One aspartate stands out on this site. It is the only acid on a face otherwise supplied with arginines and lysines, beside a small greasy patch and a loop proline. The target is an HxlR-family transcriptional regulator from Streptomycetaceae, one of a family of bacterial DNA-binding proteins. The binder is a 63-residue minibinder. Structures and outcomes here are all computed; nobody has tested any of these effects at the bench.

Target sequence: MTTGSHETTSTRPPALRLERGSVHDEACPSFQGAVELVGRRWTGAILFAASRGARRFGEYRAVIAGISDRLLAQRLKELEAEGLIARSVIPSTPVQVRYELAPDGQALIAALQPLAQWSARRLRRVG
Starting binder sequence: PYLPIDLPGVTQRVEDGTIIITFPKDIAEDVRDYIKNQIYVNKYDMEERVEGDNIIFYARPAQ

Co-folded model of the target and the binder:
């Protein structure tokens, strides 16, 4: 097998270690998917609120500054579809709808703690 | 077709492509939020009016 690692020529760009087209939206699902999921607007705020005991729609609305009812409803639906939030409908009088942190959401929040700590350290240095 | 909302004190009718949802203005906030959620997740925009002791939501397809 000829490895070209030491056969570089000065007139060509360095050898690309990937096939053309191999890096796409889903090329590294574990990394890219996580970044896109947590970077979606309001996702972090909603998951954080859920981790702090928010369950009812109005509770999320109250603690998340600036979110509209439309966007909150859409994001909760998306997070439910991703398995991060569990939605329950309790047919009481009046009806109760709860949005609670699912096990995967709990795991995601825990996985974000080092990132939050890294971010906090950066903000202190900007002083 | 109308939204999947079947709740005491809440009426729903369809008029010229608009879904009109009427309920008492003293209805529980959680019920009001539930109705709004059904409107928004089903891709409608809504306009709210107060008429007497009732609140009326006019839901039209969002663009």
């Amino acid at each position: 097998m000829t490895t070209g690692s030491h056969e570089t020529t000065s007139t060509r760009p360095p050898a690309l270690r990937l096939e053309r087209g191999s890096v796409h939206d889903e090329a590294c699902p574990s990394f890219q998917g996580a970044v896109e999921l947590v970077g979606r607007r309001w996702t972090g705020a909603i998951l954080f609120a859920a981790s702090r005991g928010a369950r009812r729609f109005g509770e999320y609305r109250a603690v998340i500054a600036g979110i509209s009812d439309r966007l909150l409803a859409q994001r909760l639906k998306e997070l439910e579809a991703e398995g991060l939030i569990a939605r329950s409908v309790i047919p009481s009088t009046p009806v109760q709808v709860r949005y609670e942190l699912a096990p995967d959401g709990q795991a995601l929040i825990a996985a974000l703690q080092p990132l939050a700590q890294w971010s906090a350290r950066r903000l202190r240095r900007v002083g | 077709p109308y939204l999947p909302i079947d709740l005491p004190g809440v009426t729903q009718r369809v008029e010229d492509g608009t879904i009109i949802i009427t309920f008492p203005k003293d209805i529980a906030e959680d019920v009001r939020d539930y109705i709004k959620n059904q409107i928004y997740v089903n891709k409608y925009d809504m306009e709210e009016r107060v008429e007497g002791d009732n609140i009326i939501f006019y839901a039209r397809p969002a663009q």

The aspartate is target D69. Around it lie target R61, R70 and K77 on helices, the greasier F57, A73, V97 and Y99, and a loop carrying R56, P94 and V95. The binder meets them mostly with its first helix. Its E29, D30 and D33 pair with target R61, R56 and R61 in turn, and its K36 pairs with D69. Its Y34 rests on V97 and its Y40 on D69, R70 and A73. Further along, binder V41 sits against A73 and K77, and D45 pairs with R70. Each variant below is compared with the parent, meaning the best design so far.

K to D at position 43 is predicted to weaken binding. This loop residue follows the first helix, and in the parent its lysine has no steady contact with the target. The variant gives no reliable placement for the aspartate, so the contacts don't explain the drop. The parent stays as it is.

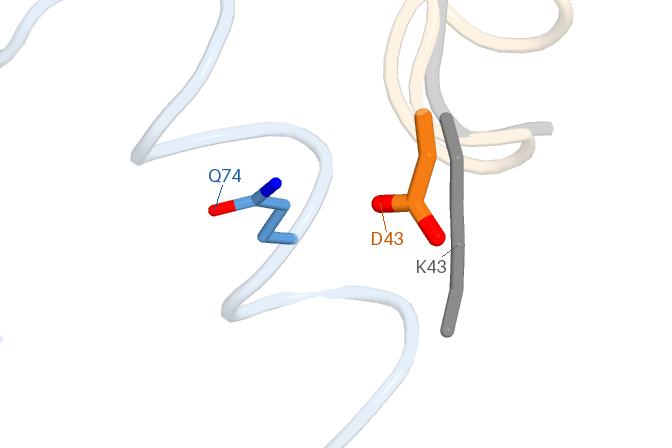
K to D at position 43 of the binder, old side chain gray and new one orange, with target Q74 in blue. Here and below, any dashes link polar atoms that lie close in one sampled model; the text goes by what most predictions agree on, which may be fewer bonds.

Predicted binding with D to F at position 33, Y to A at position 34 and Y to Q at position 40 worsens by a large margin. In the parent, D33 pairs with target R61 and touches F57, though it also sits near D69, a like charge. Y34 covers V97, and Y40 lies over D69, R70 and A73. The model can't place the new side chains with confidence. One likely factor is that an acid facing an arginine and two aromatic rings go at once, but the three mutations can't be separated. The parent is kept.

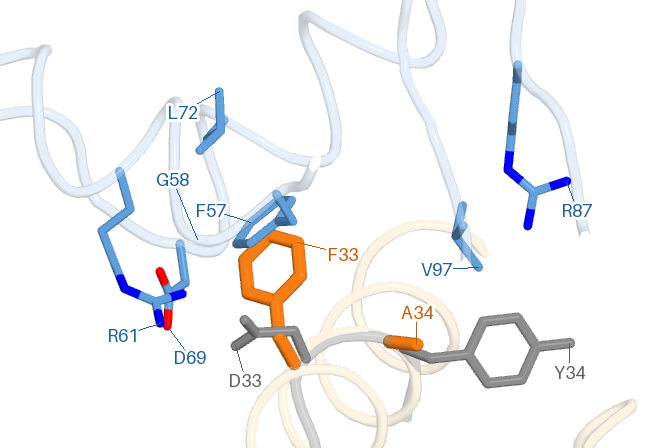
D to F at position 33 and Y to A at position 34, laid onto the earlier design's pose, with target F57, G58, R61, D69, L72, R87 and V97.

D to E at position 30 on the binder: computed binding up vs. the parent. This helix residue faces target R56, and the salt bridge is there before and after. Glutamate keeps the negative charge on a longer side chain, which probably suits the arginine equally well. Elsewhere, binder N37 loses its hydrogen bond to Y99, so the contacts alone don't show where the gain comes from. E30 is carried forward into the new parent.

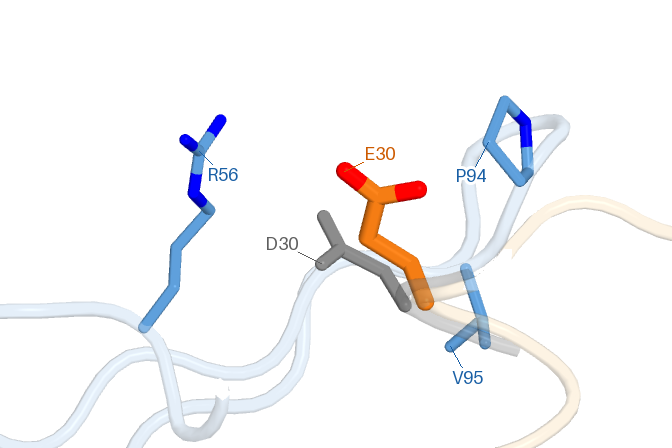
D to E at position 30 of the binder, with target R56, P94 and V95.

If I had to sum up E to R at position 30, V to I at position 31 and D to E at position 45 in a word, it'd be worse, and by a lot, as modelled. The parent has E30 paired with target R56, V31 against P94, and D45 paired with R70. None of the replacements settles into a trustworthy position. Arginine at 30 would set positive charge against positive R56, a plausible part of the trouble, but the trio doesn't isolate it. The parent stands.

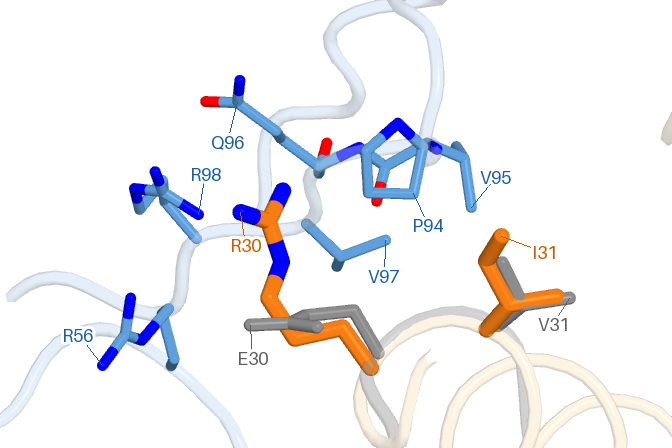
E to R at position 30 and V to I at position 31, laid onto the earlier design's pose, with target R56, P94, V95, Q96, V97 and R98.

E to L at position 30, D to E at position 33 and V to E at position 41 together are predicted to weaken binding severely. Leucine has no charge to offer target R56, which may contribute. D33 and its replacement are both acids, so charge alone gives no reason to blame that swap. At 41, the parent's valine packs on A73 and K77 while its backbone hydrogen bonds to K77. No dependable pose shows what becomes of these contacts, and no single mutation can be singled out. The parent is unchanged.

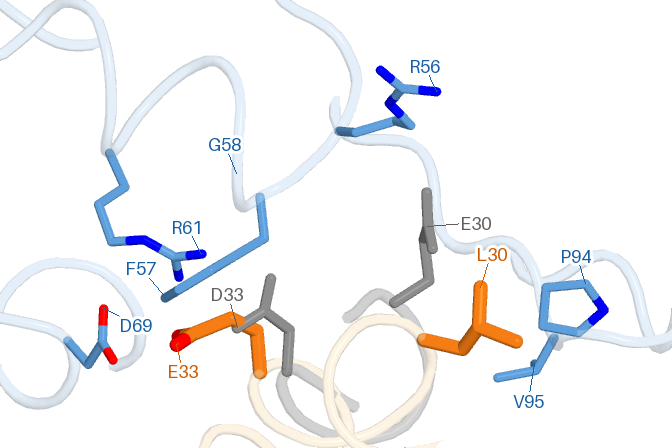
E to L at position 30 and D to E at position 33, laid onto the earlier design's pose, with target R56, F57, G58, R61, D69, P94 and V95.

Predicted binding with E to Q at position 30, V to M at position 31 and K to N at position 36 worsens greatly. Two salt bridges are at stake: E30 with target R56, and K36 with D69. Glutamine and asparagine are both neutral, so neither pairing can survive as a salt bridge, a likely contributor. V31, against P94, changes too. The new side chains have no firm placement, and the share of each stays unknown. The parent carries on.

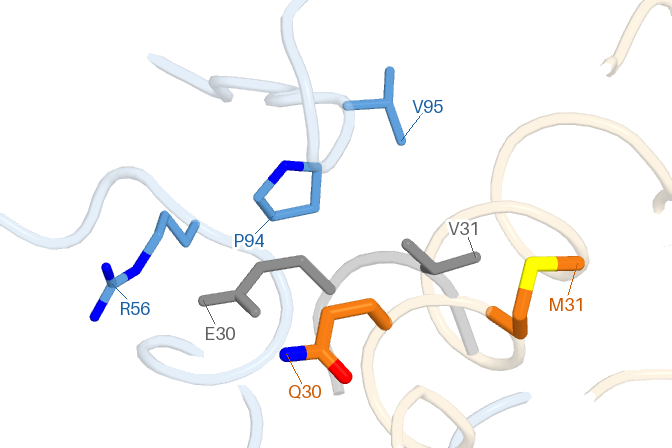
E to Q at position 30 and V to M at position 31, laid onto the earlier design's pose, with target R56, P94 and V95.

L to M at position 7, E to F at position 29 and E to L at position 30 on the binder: modelled binding far down vs. the parent. L7 is a loop residue lying on target V95, and methionine would keep that spot greasy. The two glutamates pair with R61 and R56, and both replacements are uncharged. Losing two acids opposite two arginines is a reasonable suspect, though the variant can't prove it, and its own contacts can't be read with confidence. The parent remains.

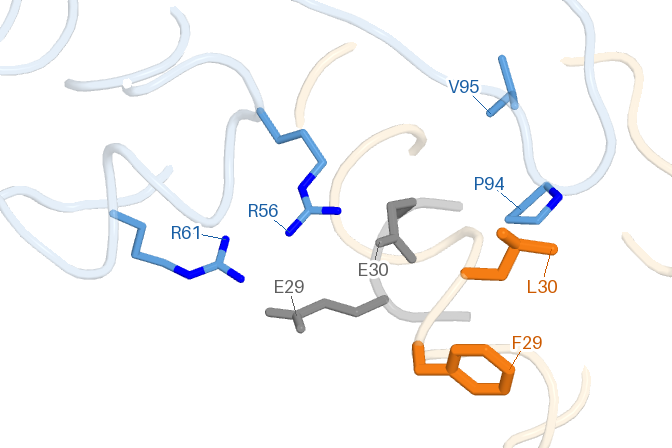
E to L at position 30 and E to F at position 29, laid onto the earlier design's pose, with target R56, R61, P94 and V95.

If I had to sum up N to L at position 37 in a word, it'd be worse, again by a large predicted margin. N37 sits mid-helix and touches target F57 in the parent. Leucine is greasier and ought to like a phenylalanine, yet the model finds no secure placement for it. The contacts don't explain the fall. The parent keeps its asparagine.

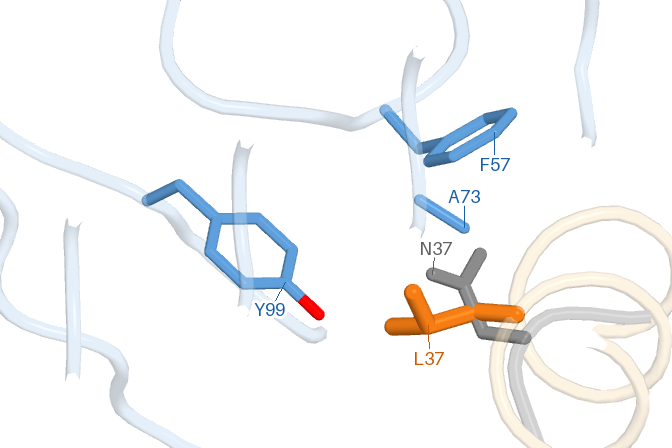
N to L at position 37 of the binder, with target F57, A73 and Y99.

V to Q at position 41 is predicted to weaken binding. The valine packs on target A73 and K77, and its backbone hydrogen bonds to K77. Glutamine keeps the packing and adds a side-chain hydrogen bond to the backbone of A73. However, the backbone bond to K77 disappears, as does the one from binder Y44 to R70. Perhaps the new polar contact doesn't repay those two. The parent retains V41.

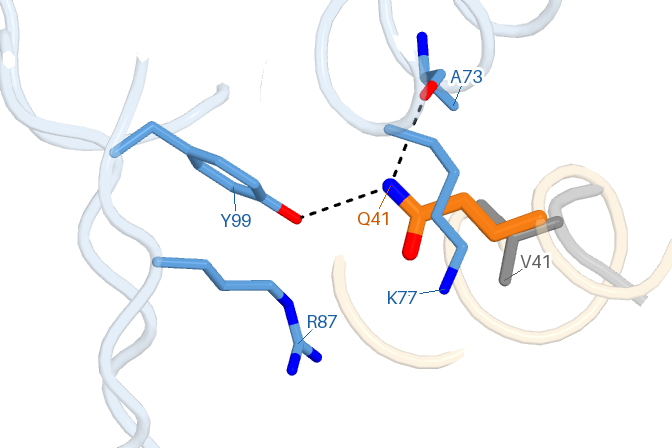
V to Q at position 41 of the binder, with target A73, K77, R87 and Y99.

Predicted binding with V to N at position 31 improves. On the helix's first turns, V31 rests on target P94. Asparagine still does, and its side chain also hydrogen bonds to the backbone of V95. Binder E30 gains contact with P94 as well. A small polar side chain probably suits this loop because it can pack and hydrogen bond at once. N31 joins the parent.

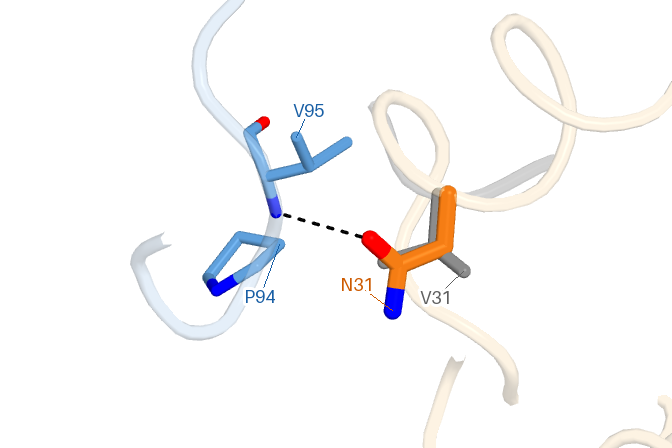
V to N at position 31 of the binder, with target P94 and V95.

E to D at position 30, N to L at position 37 and K to D at position 43 on the binder: computed binding up vs. the parent. D30 keeps both the salt bridge to target R56 and the contact with P94. L37 now touches F57, A73, V97 and Y99, where N37 reached only F57. D43 pairs with K77. Binder Q38 gains a hydrogen bond to R87, and D45 packs on R70. Greasy leucine on a greasy patch and an acid by a lysine both make sense, but L37 and D43 each did worse alone in earlier parents, so the credit belongs to the set and its background. All three are carried forward.

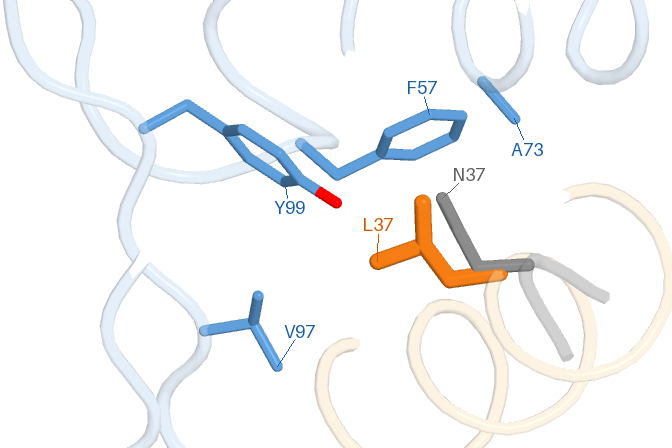
N to L at position 37 of the binder, with target F57, A73, V97 and Y99.

If I had to sum up D to R at position 43 in a word, it'd be worse, by a wide predicted margin. D43 holds a salt bridge with target K77, and arginine can't, since both would be positive. That may account for some of the loss. It is unlikely to be the whole story, because the starting lysine at 43 was positive too. No confident position emerges for R43, and the parent keeps D43.

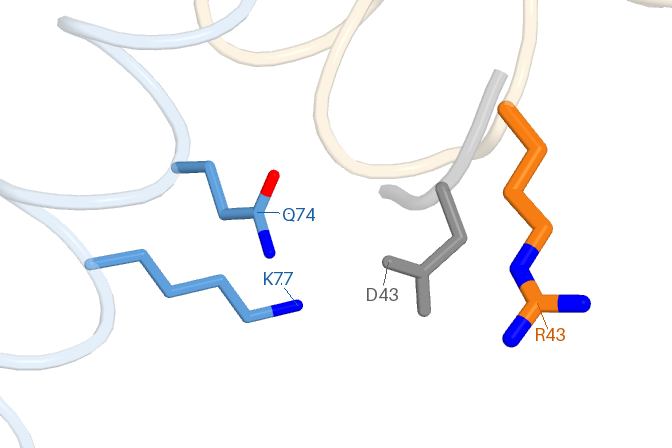
D to R at position 43 of the binder, with target Q74 and K77.

Y to L at position 34 is predicted to weaken binding strongly. The tyrosine packs on target V95 and V97, and leucine touches the same pair. The losses show up nearby: binder L7 leaves V95, and A28 and D30 both leave P94. Leucine lacks the aromatic ring, which may be what this spot misses. Y34 stays in the parent.

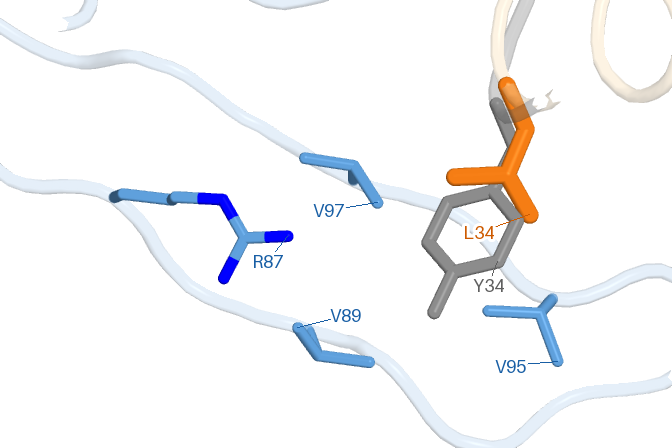
Y to L at position 34 of the binder, with target R87, V89, V95 and V97.

Predicted binding with N to A at position 31 worsens sharply. Alanine has only faint contact with target P94 and no longer bonds to the V95 backbone, as its side chain is too small and nonpolar to do so. Binder D30 also leaves P94, and Q38 loses R87. D33 is no longer close to the like-charged D69, but that relief doesn't rescue the variant. N31 remains in the parent.

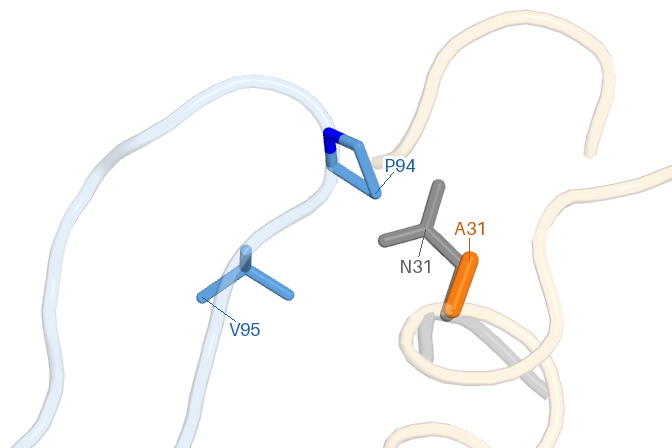
N to A at position 31 of the binder, with target P94 and V95.

N to W at position 31 on the binder: modelled binding far down vs. the parent. Tryptophan still packs on target P94 but gives up the hydrogen bond to the V95 backbone. Binder A28 and D30 lose their contacts with P94, and D33 again moves out of range of D69. The bulk of tryptophan is probably too much for this spot. The parent holds on to N31.

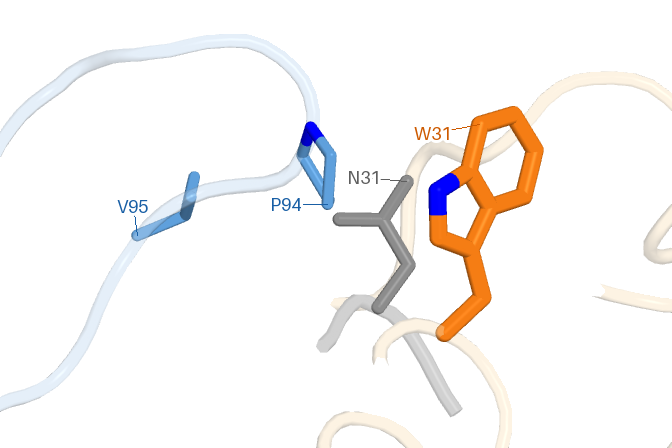
N to W at position 31 of the binder, with target P94 and V95.

If I had to sum up V to Q at position 41 in a word, it'd be better, as predicted in this parent. Here V41 packs on target K77 and bonds to it through its backbone. Glutamine keeps both, packs on A73, and adds hydrogen bonds to the A73 backbone and to Y99. The costs are Q38's bond to R87 and D43's salt bridge with K77. The same mutation lost earlier, when the backbone bond to K77 went missing; keeping it may be what differs. Q41 enters the parent.

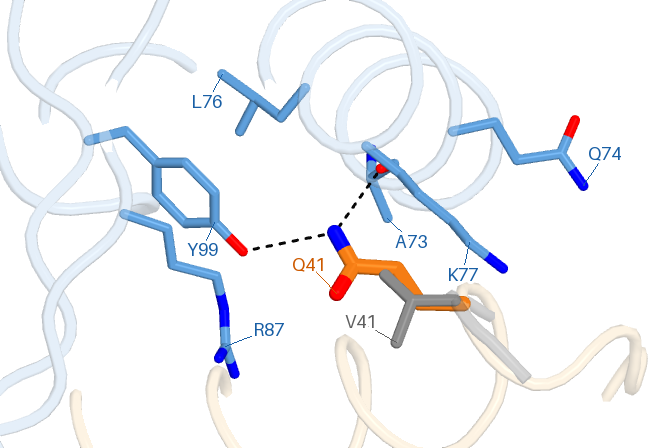
V to Q at position 41 of the binder, with target A73, Q74, L76, K77, R87 and Y99.

Y to D at position 34 is predicted to weaken binding heavily. Aspartate touches target V97 but not V95. Binder D30 gains packing on R56, yet it and A28 let go of P94, and N31 loses its bond to the V95 backbone. A small charged side chain is likely a poor match for two valines. The parent is untouched.

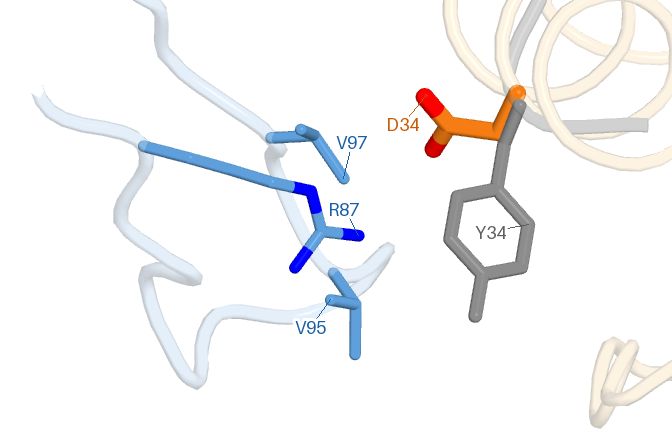
Y to D at position 34 of the binder, with target R87, V95 and V97.

Predicted binding with L to R at position 37 worsens markedly. Arginine still touches target F57, V97 and Y99, and even gains a hydrogen bond to Y99, but it drops A73. Placing a positive charge on this greasy patch is a likely cost that the extra bond doesn't cover. L37 stays.

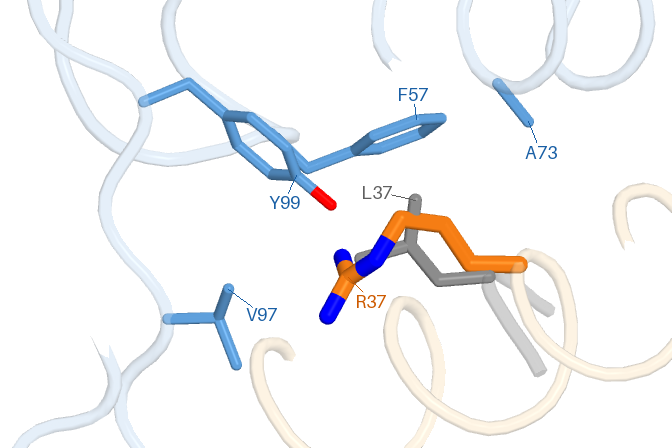
L to R at position 37 of the binder, with target F57, A73, V97 and Y99.

The parent at this point is the overall best, and it is predicted to bind far better than the starting design. It differs from the start by N31, L37, Q41 and D43; position 30 is back to its original aspartate.

Final binder sequence: PYLPIDLPGVTQRVEDGTIIITFPKDIAEDNRDYIKLQIYQNDYDMEERVEGDNIIFYARPAQ

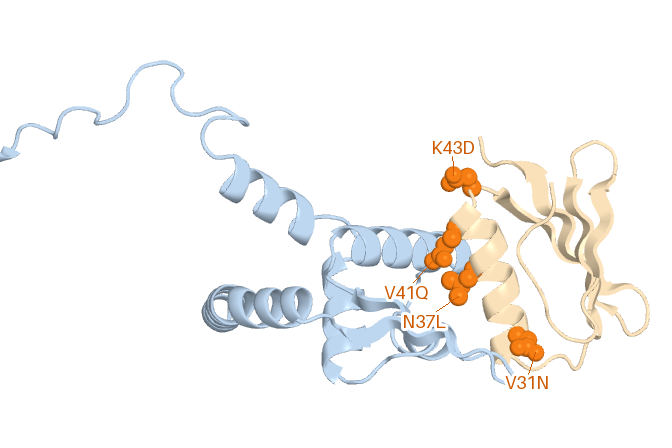
The whole final complex, target pale blue and binder pale orange, with the side chains that differ from the start as orange spheres.

What does this target want from a binder? The predictions favor acids opposite its arginines: E29 and D33 for R61, D30 for R56, D45 for R70. At 30, both aspartate and glutamate do well, while every variant with a neutral or positive residue there falls, always alongside other mutations. K36 answers the lone acid, D69; its one replacement, asparagine, also came in company.

Position 31 wants a small side chain that can hydrogen bond by the proline loop. Asparagine beats valine, alanine and tryptophan there. Position 34 wants tyrosine over V95 and V97, since leucine and aspartate each fail alone. Y40, over D69, R70 and A73, looks worth keeping, though it was only changed as part of a group. The same goes for L7 on V95.

Positions 37, 41 and 43 depend on their surroundings. Leucine at 37 suits the patch of F57, A73, V97 and Y99 in the final background, but not in an earlier one. Glutamine at 41 helps when the backbone bond to K77 is kept. Aspartate at 43 is favored over arginine late on, yet it lost to lysine at the start, and its salt bridge with K77 is absent from the final design.

The things to avoid are positive charge at 37 or 43 in the later background, bulk or bare alanine at 31, and the loss of tyrosine at 34. A mutation that fails once may deserve another look after its neighbors change.